# Reading a minibinder interface on a response regulator

The surface covered by this binder belongs to a response regulator transcription factor from Flavobacteriaceae. It is mostly helical and rich in leucine and phenylalanine, with loops and charged residues around it. The binder has 85 residues, arranged as two helices joined by a loop.

Target sequence: MKKSSKTAEFQLLQLIIKLRVDSKSLNYNEFIAVLNATKSLYSNKHFIEGLIQSLRMLNHTEIQNKGNLTKREKQVLILIGEGLKSVSIANKLNLSKSTIETHRKNIRKKLKLNGSDNLFTIALLFNLQYQKNISDDKS

Starting binder: DEEREALEEALALIDLMLPPFKRELRILRQMLRYQRRIRRRRGAKEFDDGADEDRPYLRRLARDARDFIRILERVKRIARREMRQ

Predicted structure:
């Protein structure tokens, strides 16, 4: 007979009570610590790992939105987030494909992207978070 | 008393945790919707082949965020019930 108390949720409440956060805000490291502490409560280990991975992705993008991208690099990043190939971006900006590839490399370096970070995904997040002023140019 | 105070502090902590997850879920859903719209508008020829590789991963992230929001909301109900006893 299953208990109606949802034992995992009651245990999570007890864990949260023990963590004793004294500030008005919860910083990123404290957030991750709470999530790591909950790993043993859930049999699906991928569930908590997935939450941590998504928070890292969003936190990384928020930090890097304040980075020192040039105006041209921001234009290129916006178009990457629209899903365009390098050739299409080059045509749209009247630049060579080689120049676009150089901008992509510099963007990855400035955003400190690892091999696990997909540039398209980061660019899409940038477009959604950083107030994109992209006109729908169907010409 | 001390138990009531601890429960009130736990509720406050959960209320700090919920907005980031709700924002995350909103952004992930927007990403999935935007990706789909881009493909329909611009056709496959202009679309980067790599753009689709993340879609199952992003869907899983959105599902997990929603599920954890629901868990936290249930934990709040448990805490409130404990305060009444």
């Amino acid at each position: 007979m299953k208990k109606s108390s949802k034992t995992a949720e009651f245990q999570l409440l007890q864990l949260i009570i023990k963590l004793r956060v004294d500030s008005k805000s919860l910083n990123y490291n404290e957030f991750i610590a709470v999530l790591n502490a909950t790993k043993s409560l859930y049999s699906n280990k991928h569930f908590i790992e997935g939450l941590i991975q998504s928070l890292r992705m969003l936190n990384h993008t928020e930090i890097q939105n304040k980075g020192n991208l040039t105006k041209r690099e921001k234009q290129v990043l916006i178009l990457i987030g629209e899903g365009l190939k390098s050739v299409s971006i080059a045509n749209k900006l009247n630049l060579s494909k080689s120049t676009i590839e150089t901008h992509r490399k510099n963007i990855r370096k400035k955003l400190k992207l690892n091999g696990s970070d997909n540039l398209f995904t980061i660019a899409l997040l940038f477009n959604l978070q950083y107030q994109k002023n992209i006109s729908d140019d169907k010409s | 008393d001390e138990e009531r105070e601890a429960l009130e502090e736990a509720l406050a902590l959960i209320d700090l945790m919920l907005p980031p997850f709700k924002r995350e879920l909103r952004i992930l859903r927007q990403m999935l919707r935007y990706q789909r719209r881009i493909r329909r508008r611009r056709g496959a020829k202009e679309f980067d082949d790599g753009a689709d590789e993340d879609r199952p991963y992003l869907r899983r992230l959105a599902r997990d965020a929603r599920d954890f929001i629901r868990i936290l909301e249930r934990v709040k109900r448990i805490a409130r019930r404990e305060m009444r006893q």

Every structure and outcome here comes from prediction, and none is a laboratory measurement. Each variant is built on the best design so far, called the parent, and compared with it.

## The central helical surface

With Arg23Pro and Glu24Asp, the binder is predicted to bind the target far less readily. In the parent, Arg23 forms a salt bridge with target Glu62, while Glu24 hydrogen-bonds to target Ser54 and rests against Leu58. The variant has no reliable placement on the target. Proline may disrupt helix 1, and aspartate has less reach than glutamate, but their effects cannot be separated. The parent stays.

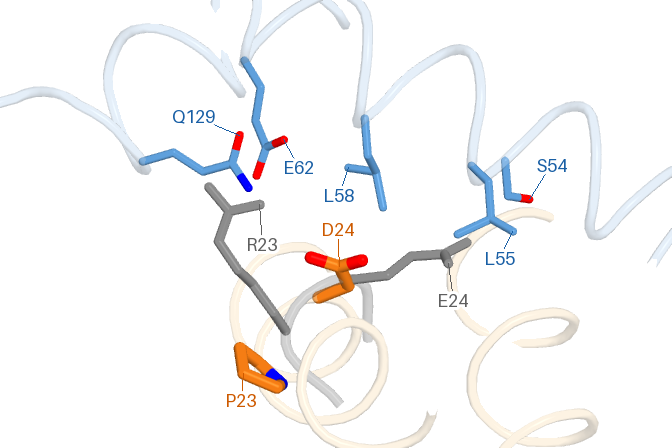
Arg23Pro and Glu24Asp near target Ser54, Leu58 and Glu62, with old side chains gray, new ones orange and target residues blue. Each close-up shows one of several predicted models, with close polar atoms joined by dashes; a bond that most other predictions lack is treated as absent in the text.

Variant Asp64Tyr shows a gain in predicted affinity. The helix 2 aspartate lies against target Phe47 alone, whereas tyrosine also reaches His46, Gly50 and Leu51. An aromatic ring plausibly suits this largely nonpolar patch better than a carboxylate, which is costly to remove from water. This variant becomes the parent.

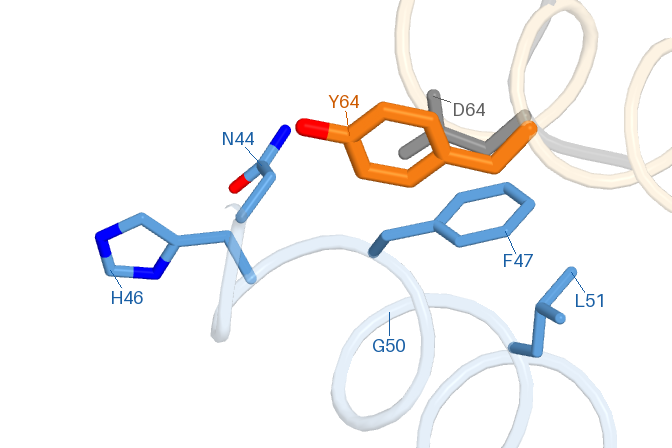
Asp64Tyr beside target His46, Phe47, Gly50 and Leu51.

The computed outcome of Leu16Asp with Met17Ser is a large loss of binding. On helix 1, binder Leu16 lies against target Ser25 and Leu26, and Met17 against target Phe31 and Val34. With small polar replacements, the model finds no convincing arrangement for the complex, presumably because hydrophobic packing is lost. Both are dropped.

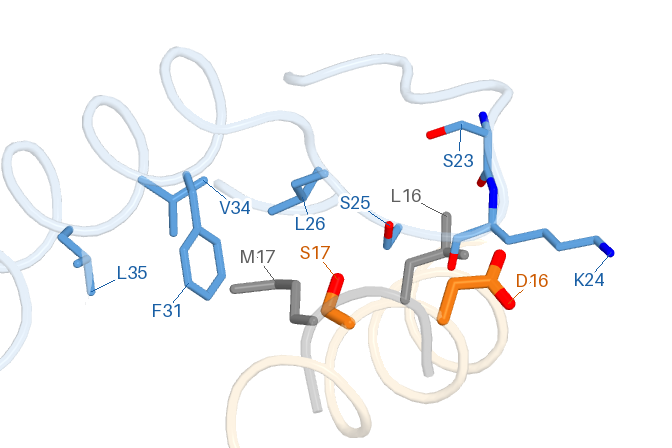
Leu16Asp and Met17Ser near target Ser25, Leu26, Phe31 and Val34.

Consider Glu24Leu with Leu61Arg. The pair is predicted to help binding. Leu24 gives up the hydrogen bond to target Ser54, but keeps packing against Ser54 and Leu58 and adds Leu55. On helix 2, Leu61 sits against target Gly50 and Ser54, while arginine only grazes that area. Placing leucine among leucines is an attractive explanation, though neither mutation is tested alone. Both carry forward.

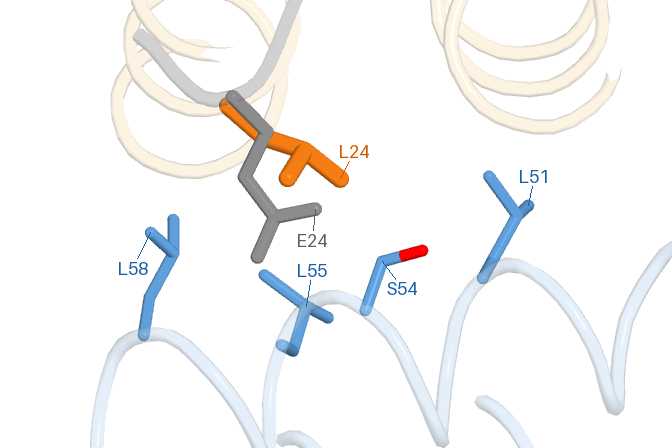
Glu24Leu among target Leu51, Ser54, Leu55 and Leu58.

## Around target Ser54 and Phe120

According to the model, Pro20Met with Ala51Phe probably leaves affinity about the same. Methionine meets target Phe31, just as proline does. At the start of helix 2, Phe51 keeps alanine's contact with target Phe120 and extends to Gly81 and Gly83, while binder Gln35 loses Phe120. The added contacts bring no clear net benefit, and the parent is unchanged.

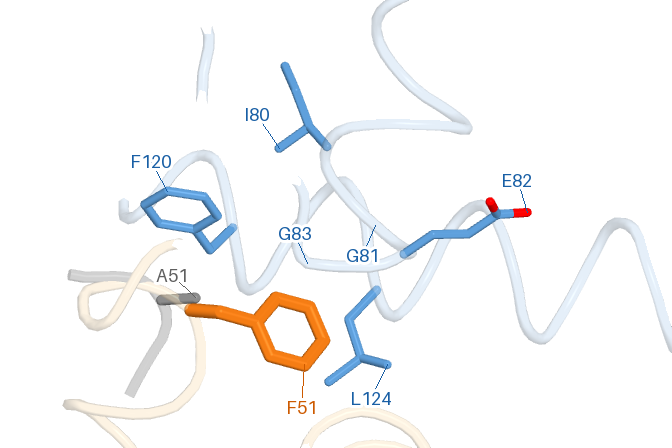
Ala51Phe near target Gly81, Gly83 and Phe120.

The Leu24Phe and Ile27Leu variant, set against the parent, is a weaker binder in the prediction. Phe24 retains target Ser54 and Leu58 but trades Leu55 for Met57. Binder residue 27, also on helix 1, moves from target Leu58 to Leu125. Both positions remain hydrophobic, so the difficulty may be one of shape. Neither mutation is kept.

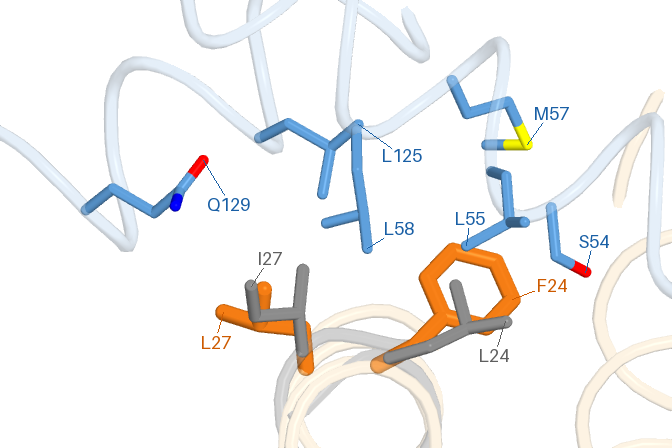
Leu24Phe and Ile27Leu near target Leu55, Met57, Leu58 and Leu125.

Carrying Ala51Phe and Arg61Asn, the binder is expected to bind more readily. Phe51 lies against target Gly83 and Phe120, where alanine reaches only Phe120. Asn61 replaces arginine's glancing contact with packing on target Gly50 and a hydrogen bond to Ser54. A short amide seems well suited to these small target residues. Phe51 brought no net gain alongside Met20, which hints at a role for Asn61 without isolating it. This is the new parent.

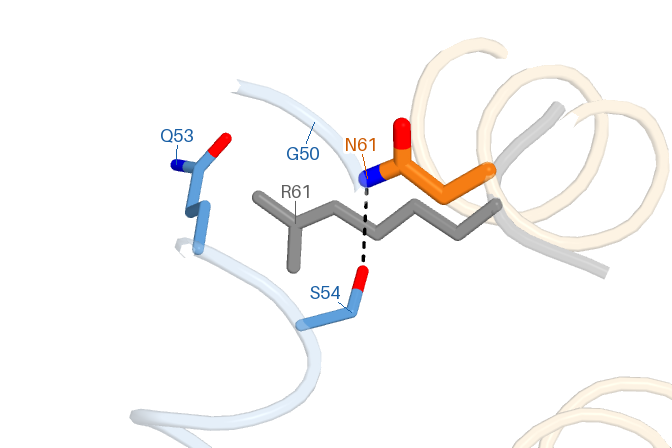
Arg61Asn beside target Gly50, Gln53 and Ser54.

Variant Glu9Lys with Leu24Met shows essentially no change in predicted affinity. Reversing the charge at binder position 9, early in helix 1, exchanges a salt bridge to target Arg20 for one to Asp22. Met24 covers target Ser54, Leu55 and Leu58 as leucine does, suggesting that another flexible nonpolar chain can serve here. The parent keeps Glu9 and Leu24.

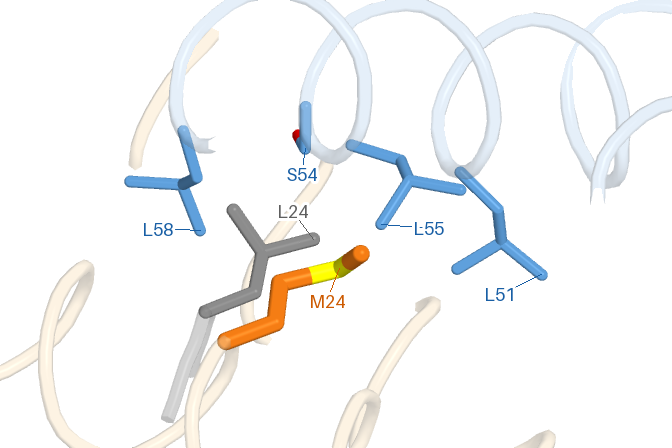
Leu24Met among target Leu51, Ser54, Leu55 and Leu58.

## The Phe47 patch and the rim

The predicted outcome of Asp48Glu with Tyr64Asn is a large loss of binding. Residue 48, in the binder's loop, keeps its backbone hydrogen bond to target Gly83 but exchanges packing on Lys85 and Phe120 for a salt bridge to Arg104.

In the current parent, Tyr64 hydrogen-bonds to target Asn44 and packs against His46, Phe47 and Leu51. Asn64 still touches the latter two and bonds to the His46 backbone, but loses Asn44. Removing the broad ring may be the main cost, although the loop changes too. Both mutations are dropped.

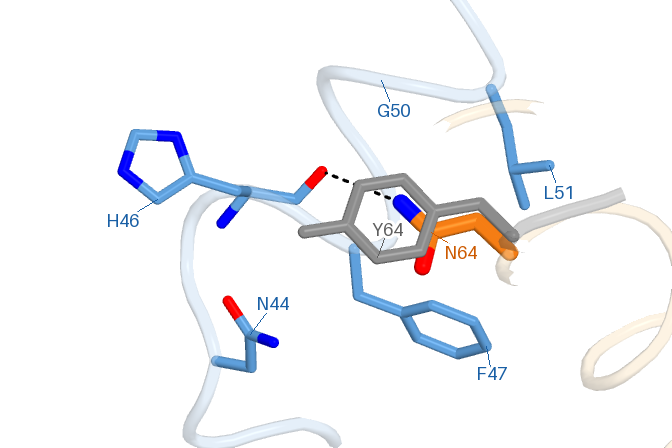
Tyr64Asn near target Asn44, His46, Phe47 and Leu51.

Now take Arg23Glu with Arg74His. The pair makes little difference to modelled binding. Arg23 packs on target Leu58 and pairs with Glu62, whereas glutamate merely brushes target Lys132. Late in helix 2, His74 still touches target Glu9 but lacks arginine's salt bridge. These charge pairs appear dispensable, perhaps because water competes for them. The parent stays.

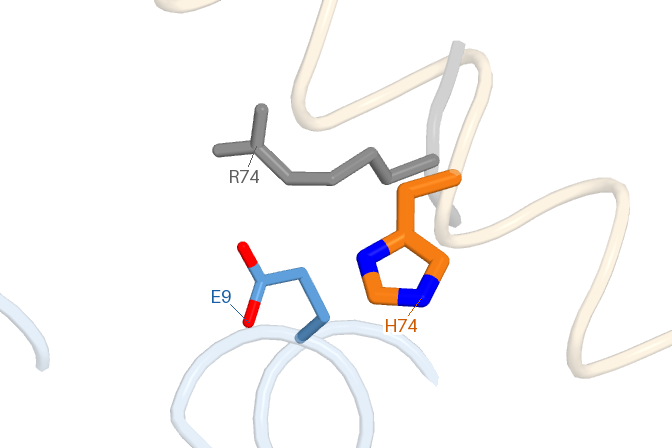
Arg74His beside target Glu9.

In the model's view, Phe68Arg probably lowers affinity sharply. Phe68, on helix 2, nestles among target Leu12, Leu35, Tyr42, Phe47, Ile48 and Leu51. Arginine makes no stable contact, the binder shifts, and helix 1 loses contacts with target Ile16, Ser25 and Leu26. This single mutation suggests that the ring anchors the complex in a pocket poorly suited to charge. Phe68 is retained.

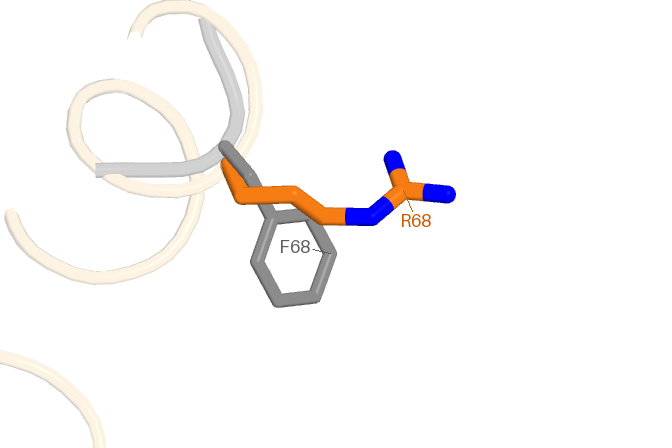
Phe68Arg, with the parent overlaid on the variant's pose and no target residue near enough to draw.

The Gly50Glu and Glu53Asp variant is predicted to bind about as well as the parent. These positions lie where the loop enters helix 2. Before and after, binder residue 50 only skims target Asn118 and Phe120, and residue 53 skims Asn118. Such marginal contact may explain the tolerance. Neither mutation is adopted.

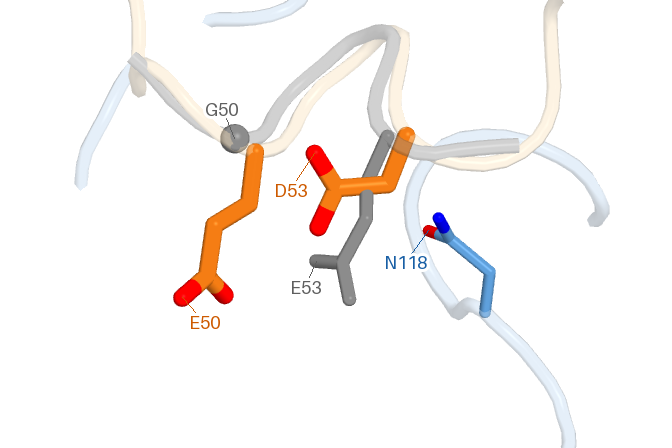
Gly50Glu and Glu53Asp near target Asn118.

With Glu9Ala and Arg41Gln, the binder is expected to bind much as before. Binder Ala9 loses the salt bridge to target Arg20 and has only slight contact with Val21. Loop residue 41 has no lasting target contact in either form. Again, a peripheral salt bridge seems to matter little, and the parent stands.

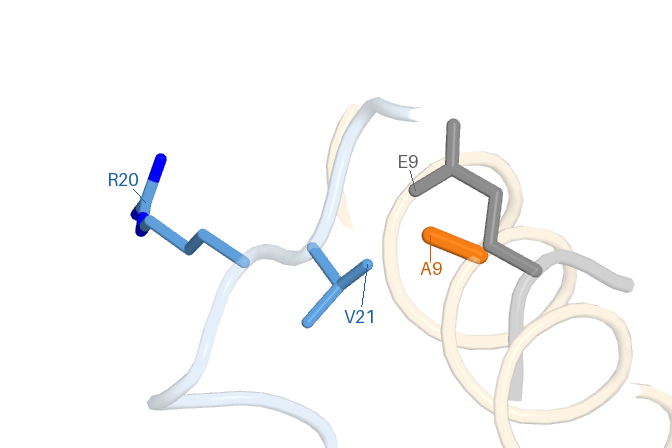
Glu9Ala near target Arg20 and Val21.

Variant Met17Ile with Tyr64Leu shows a large loss in computed affinity. Ile17 keeps target Phe31 but loses methionine's contact with Val34. Leu64 packs against target Phe47, Gly50 and Leu51, without tyrosine's His46 contact or Asn44 hydrogen bond. Hydrophobicity alone seems insufficient at one or both positions, and reach or shape may matter. Both are dropped.

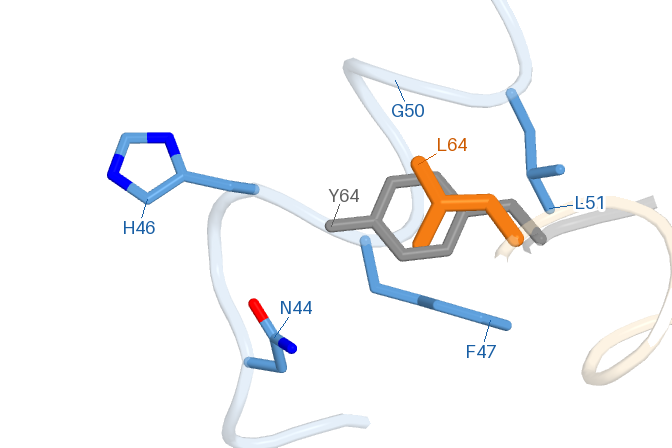
Tyr64Leu near target Asn44, His46, Phe47, Gly50 and Leu51.

## The loop and its flanking helices

The predicted outcome of Asp48Asn is no appreciable change in binding. Asparagine preserves the backbone bond to target Gly83 and the packing on Lys85 and Phe120. Its amide can donate hydrogen bonds, and it gains bonds to the backbone of target Ile80 and Leu84. Meanwhile, binder Lys45 and Glu46 lose their backbone bonds to target Lys85, so gains and losses may cancel. Asp48 stays.

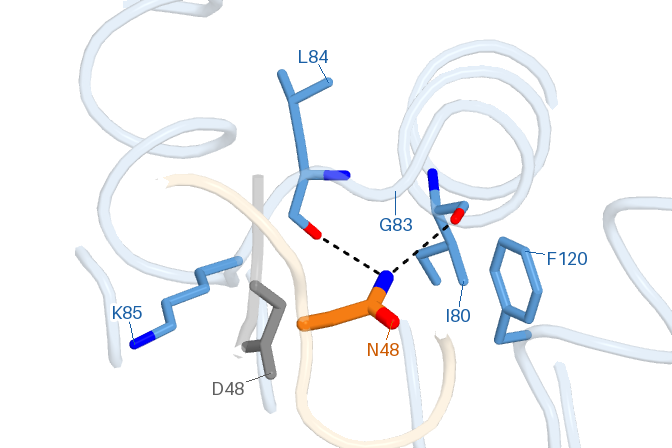
Asp48Asn near target Ile80, Gly83, Leu84, Lys85 and Phe120.

Next comes Leu28Ala. It is predicted to hurt binding severely. This helix 1 leucine makes only faint contact with target Met57, and alanine has no consistent target contact. Binder Phe68 also loses target Ile48, but that occurs in the neutral Glu9Lys and Leu24Met variant too. The contacts do not explain so large an effect. Leu28 might support the binder's own fold, and it is retained.

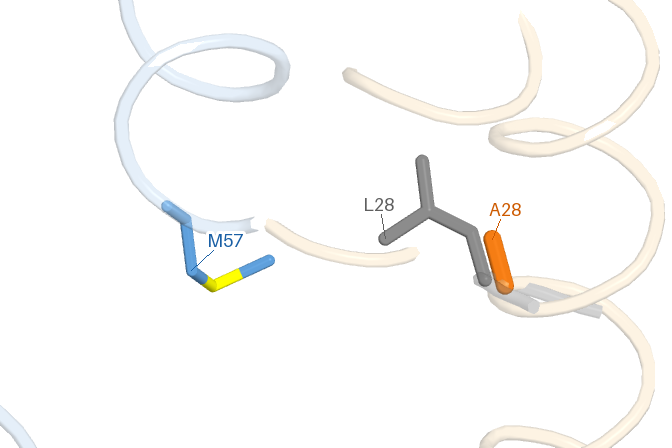
Leu28Ala near target Met57.

By the model's estimate, Phe21Leu with Asp48Glu probably leaves affinity about level. On helix 1, Phe21 touches target Phe31, Leu35, Leu51 and Leu55, while leucine keeps only Phe31. Glu48 holds target Gly83 and Lys85, loses Phe120 and forms a salt bridge with Arg104. Either both mutations are tolerated or they offset each other. The result also points toward Tyr64Asn as the likelier cause of the earlier loss involving Asp48Glu. The parent is unchanged.

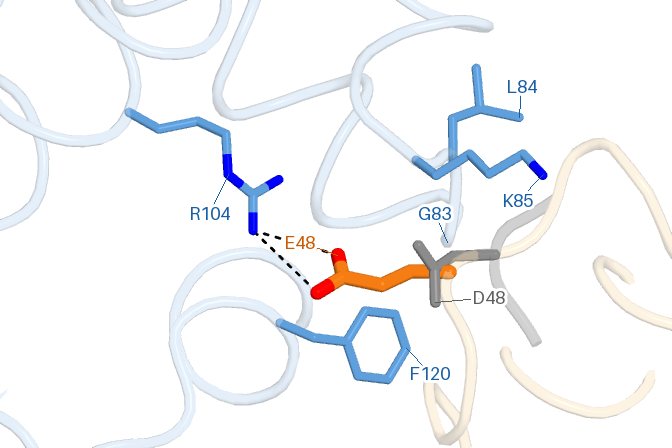
Asp48Glu near target Gly83, Lys85, Arg104 and Phe120.

The Asp54Pro variant, compared with the parent, is a weaker binder in the model. Asp54, early in helix 2, rests against target Asn118 and hydrogen-bonds to Thr121. Proline loses both and touches target Phe120 instead. The missing hydrogen bond, a strained helix or both could be responsible. Asp54 is retained.

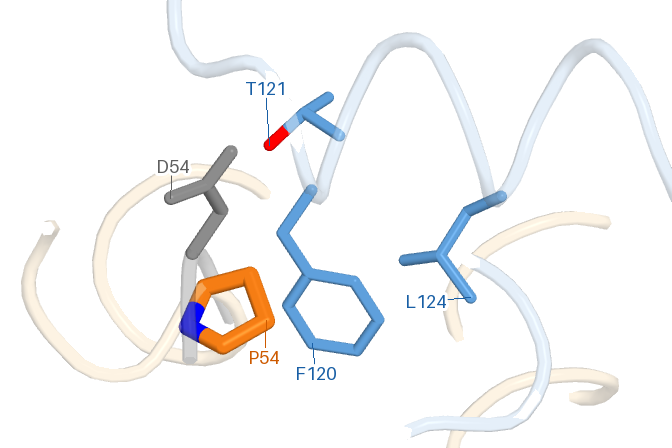
Asp54Pro near target Phe120, Thr121 and Leu124, with the parent overlaid on the variant's pose.

## What the target favors

The best design carries Glu24Leu, Ala51Phe, Leu61Asn (by way of arginine) and Asp64Tyr. Its predicted binding is far better than that of the starting design, and its interface is modelled with confidence.

Final binder: DEEREALEEALALIDLMLPPFKRLLRILRQMLRYQRRIRRRRGAKEFDDGFDEDRPYLRRNARYARDFIRILERVKRIARREMRQ

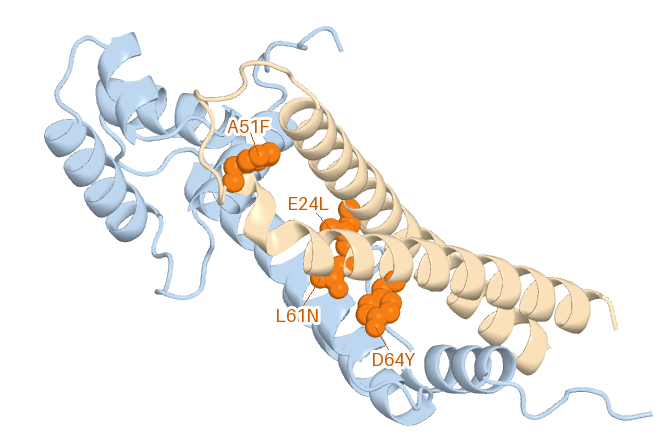
The final complex, with the target pale blue, the binder pale orange and side chains that differ from the start as orange spheres.

The predictions favor aromatic side chains around target Phe47: binder Phe68 in the hydrophobic pocket, and Tyr64 beside it, reaching target His46 and Asn44. These positions have the clearest support from single mutations. On helix 1, the predictions favor leucine or methionine at position 24 against target Leu55 and Leu58, and keeping Leu16 and Met17, although that evidence comes from paired mutations. Binder Leu28 also matters, despite its scant contact.

The favored polar contacts use short side chains, with binder Asn61 facing target Ser54 and Asp54 facing target Thr121. Binder Phe51, adopted together with Asn61, covers target Phe120. Loop position 48 accepts aspartate, asparagine and apparently glutamate, each preserving the backbone bond to target Gly83. The salt bridges from binder positions 9, 23 and 74 appear optional.

The predictions argue against charge at binder position 68, alanine at 28 and proline at 54. With less certainty, because other mutations accompany them, they also argue against proline at 23, aspartate or phenylalanine at 24, small polar residues at 16 and 17, and giving up the ring at 64.